The target was the molybdopterin synthase sulfur carrier subunit from an Acidobacteriota bacterium.

Target sequence: MPLVHIPALLLPVTAGVREQQISGSTIREVIEELNKLHPGISERLLDGNHLRSGLSVFVDGLVRREGLDFEVSADSEVHFIPAVAGGSELLSQAGQ

Starting nanobody, numbered sequentially along the chain: EVQLVESGGGLVQPGGSLRLSCAASGRTSGINTLGWFRQAPGKGRELVASILTSNGDTYYPDSVEGRFTISRDNAKRMVYLQMNSLRAEDTAVYYCAAAVLVNKSNPEYYWGQGTQVTVSS

This is the structural model for those sequences.
């Protein structure tokens, strides 16, 4: 199962869980399963049928412009990284 | 086990306010997060407020942010939800919830019985 890293601002939604193994073969499925475990988290990750504006998904350290349709493997590490003011993806560091 | 009992629900007019209360009892020392969920007829249960016990960080979905405030009184083992500027779409059964981390990856949730909030003119 992919390992999902929870950004600090979402810890109140996950009851303090920082990392979690999540079922799914795409980012979309991973977010759906994550929301079953942590109701409310999908609202902070999605806007309709796409990732929220200013949010990037990284899989195995690389930004994945495919977004929700990107396929993940059981060994994948997934990060959701919000943009800081200014909109630069390079400024969206893991670990806030 | 954690036991949760909600109170304070009722009928209120649009634009009105209501304060929900939740009394926690049992083995409350391990609670990592306290929160409020709601469920309207025919819909799934939706998180409307949560608070981390470790540092007081809160979460609100966009639909209630600025209108709802979660707070707690540790000495009394109480959790509150202040609901202002109520709208018809806020009509639901409201549940108090507590999450205990069984391990670093597994929260276990405890639920109250729910209290009805109805916003109608």
């Amino acid at each position: 199962m992919p390992l999902v890293h929870i950004p600090a601002l979402l810890l109140p939604v996950t009851a303090g869980v920082r990392e979690q193994q999540i079922s799914g073969s795409t980012i979309r499925e991973v977010i759906e399963e994550l929301n079953k475990l942590h109701p409310g988290i999908s609202e902070r990750l999605l806007d309709g049928n796409h990732l929220r504006s200013g949010l990037s998904v990284f899989v195995d350290g690389l930004v994945r412009r495919e977004g929700l349709d990107f396929e993940v493997s059981a060994d994948s590490e997934v990060h959701f990284i919000p943009a800081v003011a200014g909109g630069s993806e390079l400024l969206s560091q893991a670990g806030q | 086990e954690v036991q949760l009992v909600e109170s304070g629900g009722g009928l209120v007019q649009p634009g009105g306010s209501l304060r929900l209360s939740c009394a926690a009892s049992g083995r409350t020392s391990g609670i990592n997060t306290l929160g409020w969920f709601r469920q309207a007829p025919g819909k799934g249960r939706e998180l409307v407020a949560s608070i981390l016990t470790s540092n007081g960080d809160t979460y609100y979905p966009d639909s209630v942010e600025g209108r709802f405030t979660i707070s707690r009184d540790n000495a009394k083992r109480m959790v509150y939800l202040q609901m202002n500027s109520l709208r018809a779409e806020d009509t639901a059964v409201y549940y108090c919830a507590a999450a205990v981390l069984v391990n670093k990856s597994n929260p276990e949730y405890y639920w109250g019985q729910g209290t009805q909030v109805t916003v109608s003119s």

All structures and binding effects described here came from prediction, and none was measured at the bench.

Trial 1 made the swaps L101W and N106H in CDR3 of the starting nanobody. The model could not place that nanobody reliably on the target, so neither old residue had known contacts. Predicted binding was weaker with the swaps. The variant had no dependable placement either, leaving no contacts to explain the difference. The starting design remained the parent sequence, the best so far and the basis for the next trial.

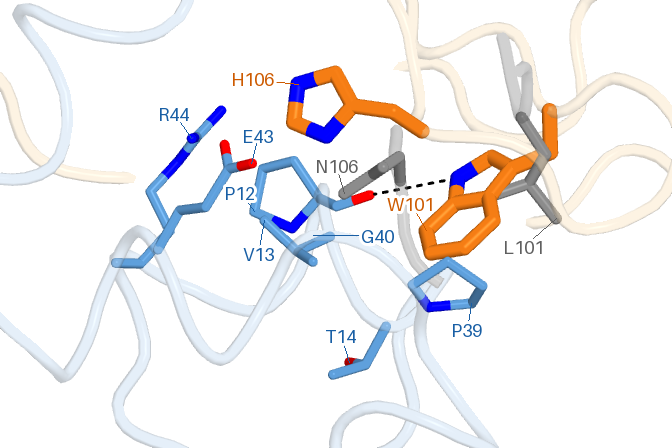
L101W and N106H near target P12, V13 and P39, with the old binder laid onto the new pose, old side chains in gray, new ones in orange and target residues in blue. Each close-up shows one of several predicted models, with close polar atoms joined by dashes; the description keeps to bonds found in a majority of the models.

Trial 2 combined S54E in CDR2 with S105N in CDR3, replacing two serines that likewise had no assignable contacts. The modelled interface improved greatly, and the variant became the parent sequence. E54 formed a salt bridge with target R18, while N105 made a backbone hydrogen bond to target Q20. Glutamate offers a negative charge and a reach that serine lacks, and the two polar links may together have fixed the nanobody's orientation. Their separate contributions were unknown.

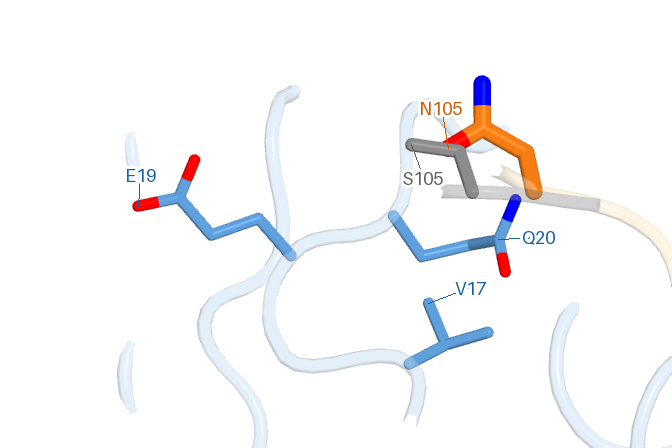
S105N beside target V17, E19 and Q20.

Trial 3 changed two CDR2 residues with L52F and E54D. L52 had rested against target P12 and A15, and E54 had paired with target R18. The variant was far less likely to bind, by the model, and no longer had a reliable position on the target. Aspartate keeps the charge but is one carbon shorter, so it may have fallen short of the arginine. The rigid phenylalanine ring may also have fitted poorly where leucine lay.

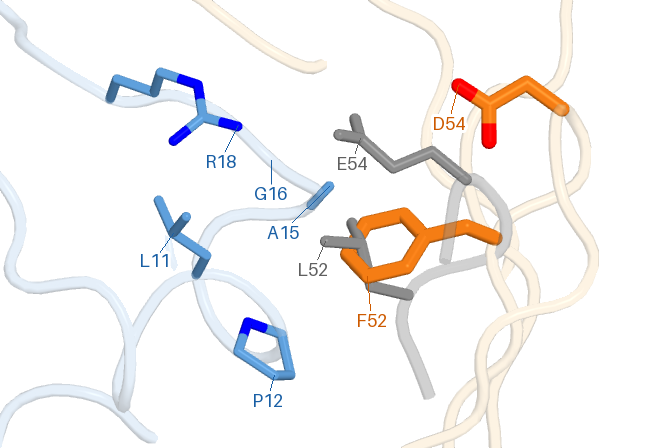
L52F and E54D with target L11, P12, A15 and R18.

In trial 4, N32F in CDR1 came with Y59Q in CDR2. N32 had touched target A15, while Y59 had spread across target L10, P12, V13 and R44. Predicted binding fell sharply, and the model could not settle on a binding mode. Glutamine lacks the broad ring that covered this largely nonpolar patch, which was a plausible cause, although added bulk at binder position 32 could have contributed.

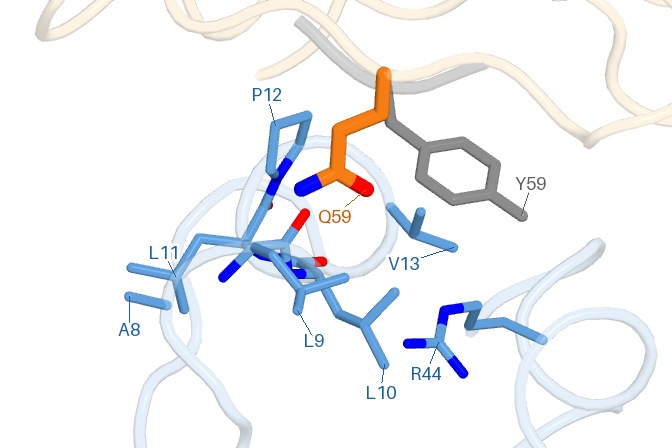
Y59Q laid onto the earlier pose, near target L10, P12, V13 and R44.

Trial 5 paired S50A in CDR2 with L101F in CDR3. S50 had lain against target P12 and hydrogen-bonded to its backbone, and L101 had contacted target A15 and V17. The modelled interface deteriorated severely, leaving no trustworthy placement. Alanine has no hydroxyl to make that hydrogen bond, and phenylalanine is larger and flatter than leucine. Either swap might have spoiled a close fit.

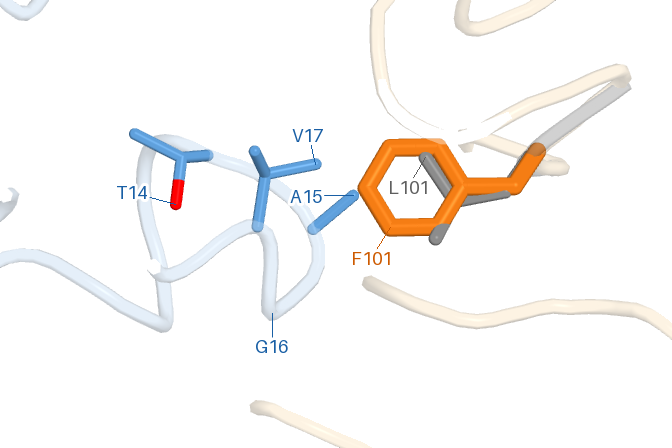
L101F laid onto the earlier pose, next to target A15 and V17.

Trial 6 introduced T33A in CDR1 and N106R in CDR3. T33 had sat against target A15, whereas N106 had only grazed target Q20 and L37. Predicted binding was stronger, and both swaps entered the parent sequence. A33 kept the contact with target A15, R106 just brushed target L37, and binder L52 gained a contact with target L11. Trimming threonine to alanine may have let the nanobody settle closer. The arginine formed no salt bridge with the target, though its contribution could not be ruled out.

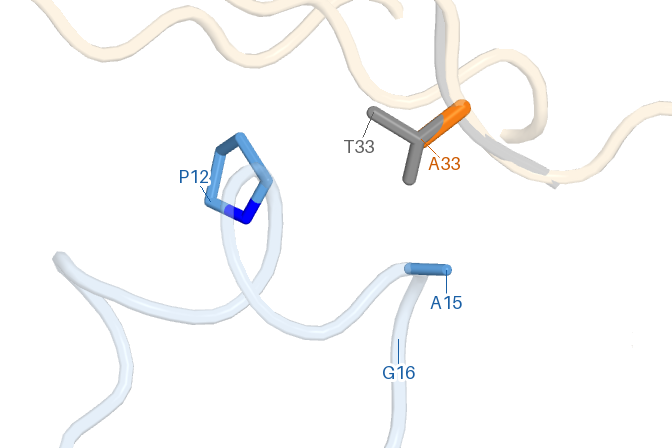
T33A with target P12, A15 and G16.

The swaps in trial 7 were N32P in CDR1 and Y109I in CDR3. N32 had been in contact with target A15, and Y109 with target P39. By the model, this variant was much less likely to bind, and its position became uncertain. Aromatic rings pack well against proline, and isoleucine may have been unable to replace that flat face. A proline at binder position 32 could also have restricted the shape of CDR1.

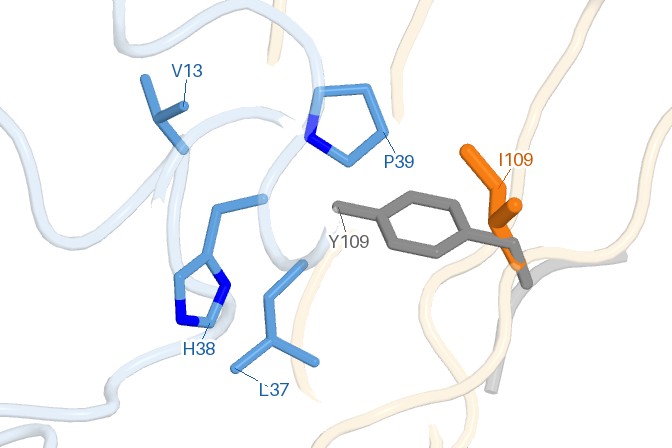
Y109I laid onto the earlier pose, near target L37, H38 and P39.

Trial 8 tested L52F together with N105V. L52 by then touched target L11, P12 and A15, while N105 lay against target V17 and made its backbone hydrogen bond to target Q20. Predicted binding was far weaker, with no credible arrangement of the two chains. L52F had now appeared in two such variants, which suggested that its site suited leucine better than a ring. Valine, which branches close to the backbone, might also have disfavored the loop shape needed for the hydrogen bond.

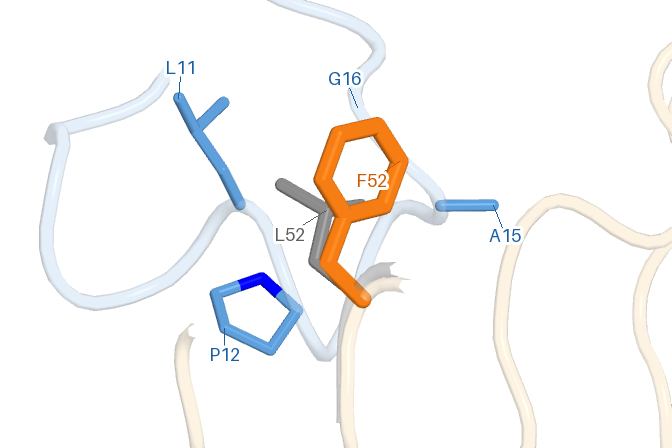
L52F laid onto the earlier pose, beside target L11, P12 and A15.

Trial 9 altered CDR3 with A99I and E108K. A99 had scarcely reached target A15, and E108 had no consistent contact with the target. The modelled interface improved, and both swaps were carried into the parent sequence. I99 made a fuller contact with target A15, while K108 found no regular partner. Framework residue F37 of the binder lost its contact with target P39. The larger hydrophobic side chain probably filled space that alanine had left open, although an indirect effect of the charge reversal remained possible.

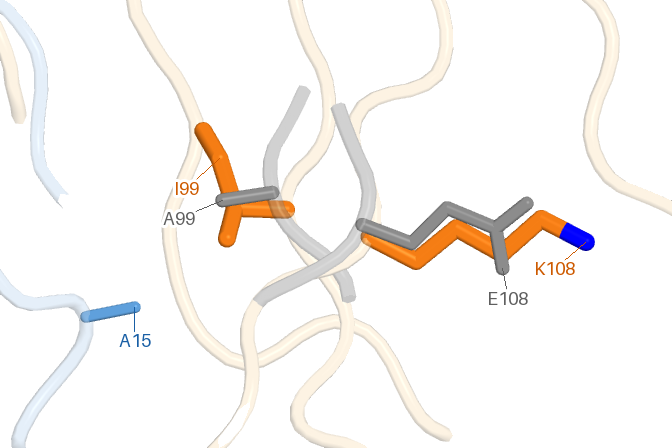
A99I and E108K, shown with target A15.

Trial 10 replaced two binder tyrosines through Y59L and Y109S. Y59 had covered target L10, P12, V13 and R44, and Y109 had leaned on target P39. Predicted binding dropped steeply, and the nanobody could no longer be placed with confidence. Removing both rings probably cost packing at two separate parts of the interface, with serine in particular offering little surface to the target proline.

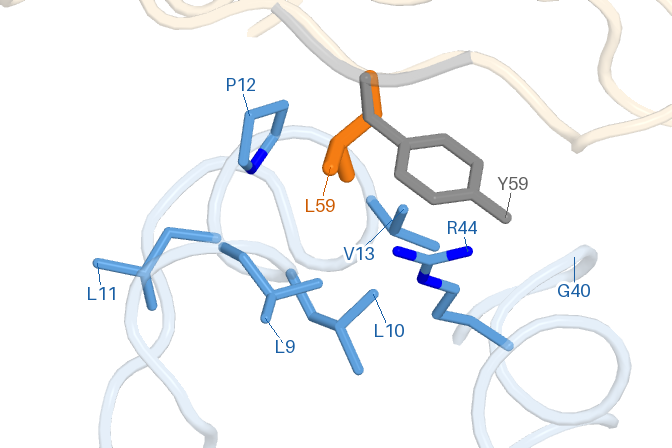
Y59L laid onto the earlier pose, near target L10, P12, V13 and R44.

In trial 11, I51L in CDR2 accompanied Y109L. I51 had no lasting target contact, while Y109 supplied the packing against target P39. The model judged the variant far less likely to bind and gave it no dependable orientation. Isoleucine, serine and leucine at binder position 109 had now all coincided with large losses, which pointed to a need for the ring rather than hydrophobicity alone. Each had come with a second swap, however, and I51L might have disturbed CDR2 from within.

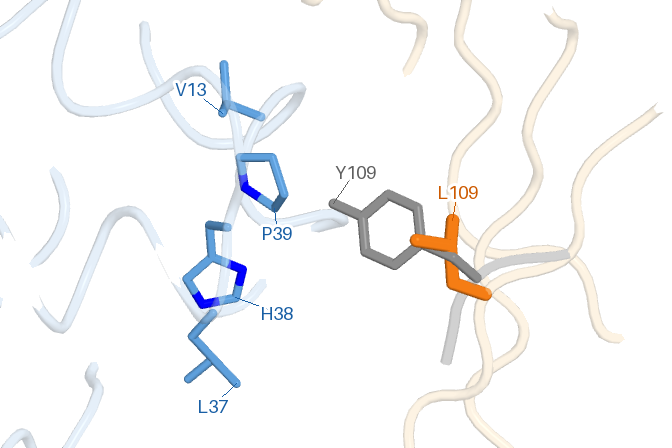
Y109L laid onto the earlier pose, next to target L37, H38 and P39.

Trial 12 placed two leucines in CDR2, with E54L and Y59L. The old residues had provided the salt bridge to target R18 and the broad contact with target L10, P12, V13 and R44. The modelled interface deteriorated, though the nanobody kept a defined position. L54 made no stable contact, L59 touched the same target residues as the tyrosine, and binder L47 lost its contact with target V13. The missing charge pair and a smaller packing surface were both plausible causes. Since Y59L was compatible with a defined position here, Y109S probably contributed to the larger loss in trial 10.

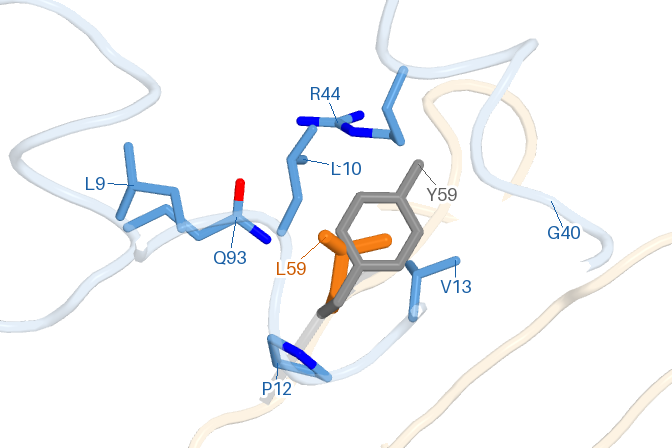
Y59L with target L10, P12, V13 and R44.

Trial 13 brought together S50M and Y59I. S50 had hydrogen-bonded to the backbone of target P12, within the patch that Y59 covered. Predicted binding was weaker. M50 still touched target P12 but lost the hydrogen bond, and I59 retained the tyrosine's partners. Binder Y60 gained a backbone hydrogen bond to target R44, while binder L47 again lost target V13. The new bond apparently did not make up for the missing hydroxyl and ring. Touching the same residues need not have meant fitting them equally well.

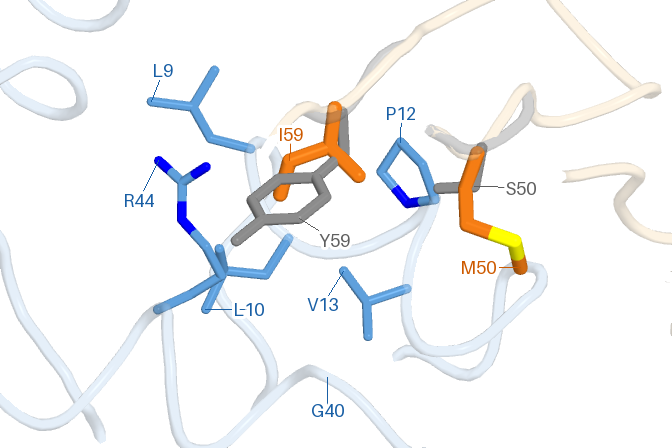
Y59I and S50M with target L10, P12, V13 and R44.

Trial 14 combined N32P with L101G. Both old residues had touched target A15, and L101 had also reached target V17. The modelled interface deteriorated badly. P32 still contacted target A15, but G101 had no persistent contact at all. Glycine removes the hydrophobic side chain and loosens the backbone, so it seemed the likelier cause, though proline could have added strain.

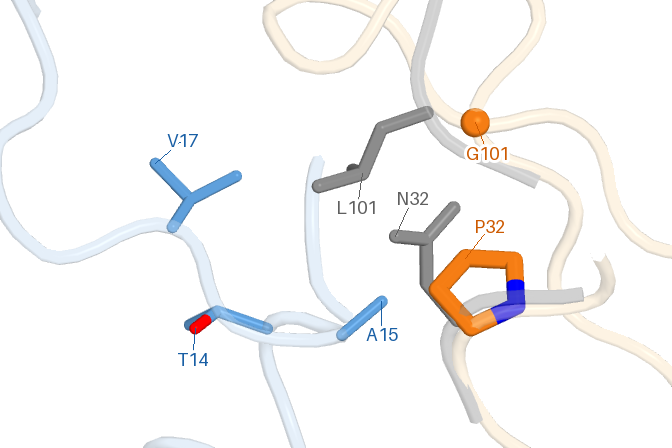
L101G and N32P beside target T14, A15 and V17.

Trial 15 made the swaps E54W and I99E. E54 had paired with target R18, and I99 had pressed against target A15. The variant was much less likely to bind, by the model, and had no convincing placement. Tryptophan cannot form the salt bridge, and glutamate would have put a charge against a methyl group, where shedding its water is costly. Both mismatches may have mattered.

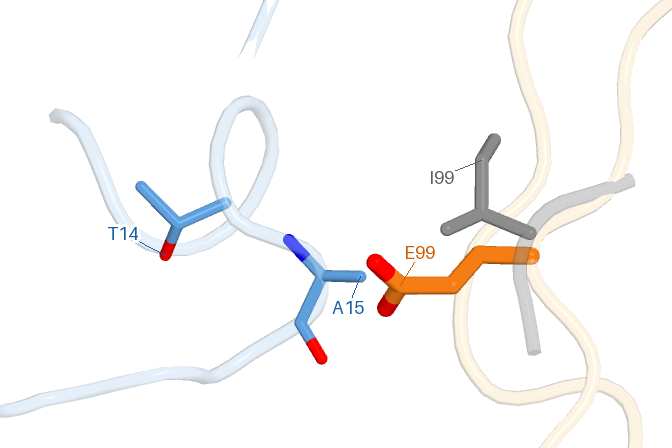
I99E laid onto the earlier pose, near target T14 and A15.

Trial 16 tested A33W and L101V. A33 had sat against target A15, and L101 had spanned target A15 and V17. Predicted binding weakened greatly, and the binding mode became unresolved. Tryptophan probably crowded a site where even threonine might have been too large, while valine may have lacked leucine's reach. Larger and smaller replacements for L101 had all appeared in poorer variants, consistent with a preference for leucine's shape.

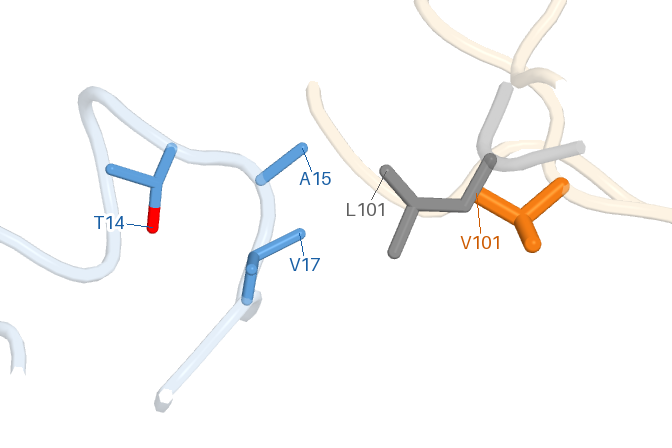
L101V laid onto the earlier pose, with target T14, A15 and V17.

Trial 17 paired S29F in CDR1 with K108E, which restored the original glutamate. Neither old residue had made sustained contact with the target. Predicted binding was essentially unchanged, and the parent sequence was kept. F29 and E108 found no regular partners either. This suggested that the charge at binder position 108 mattered little and that A99I drove the gain in trial 9, provided S29F did not mask an effect.

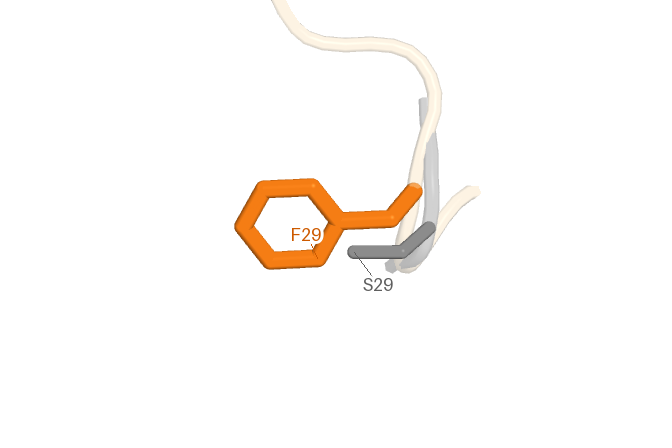
S29F, with no target residue close enough to be drawn.

The best design overall came from trial 9 and carried T33A, S54E, A99I, S105N, N106R and E108K. Its predicted binding was far stronger than that of the starting nanobody, and its interface was modelled with confidence.

Final sequence: EVQLVESGGGLVQPGGSLRLSCAASGRTSGINALGWFRQAPGKGRELVASILTENGDTYYPDSVEGRFTISRDNAKRMVYLQMNSLRAEDTAVYYCAAIVLVNKNRPKYYWGQGTQVTVSS

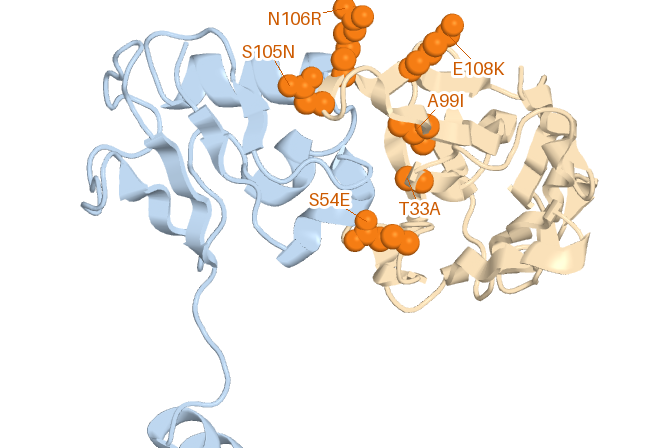
The final complex, with the target in pale blue, the binder in pale orange and side chains that differ from the start as orange spheres.

The predictions favored close, mostly nonpolar packing on the target's stretch from L10 to V17. Binder N32, A33, L52, I99 and L101 surrounded target A15, with a small side chain apparently best at 33 and medium aliphatic ones at 52, 99 and 101. Tyrosines were favored at binder position 59, over target L10, P12, V13 and R44, and at 109, against target P39. The favored polar links were S50 to the backbone of target P12, E54 to target R18, and the backbone hydrogen bond from N105 to target Q20.

Other binder contacts were never varied directly. L47 lay against target V13 and G40, P107 against target L37 and H38, and D62 formed a salt bridge with target R52. Binder E46 sat near the like charge of target E43, a possible weak point.

The predictions argued against bulky rings or a buried charge around target A15, shortening L101, replacing either tyrosine, losing the S50 hydroxyl, and shortening or neutralizing E54. Because every trial changed two residues, these preferences were inferred from paired swaps.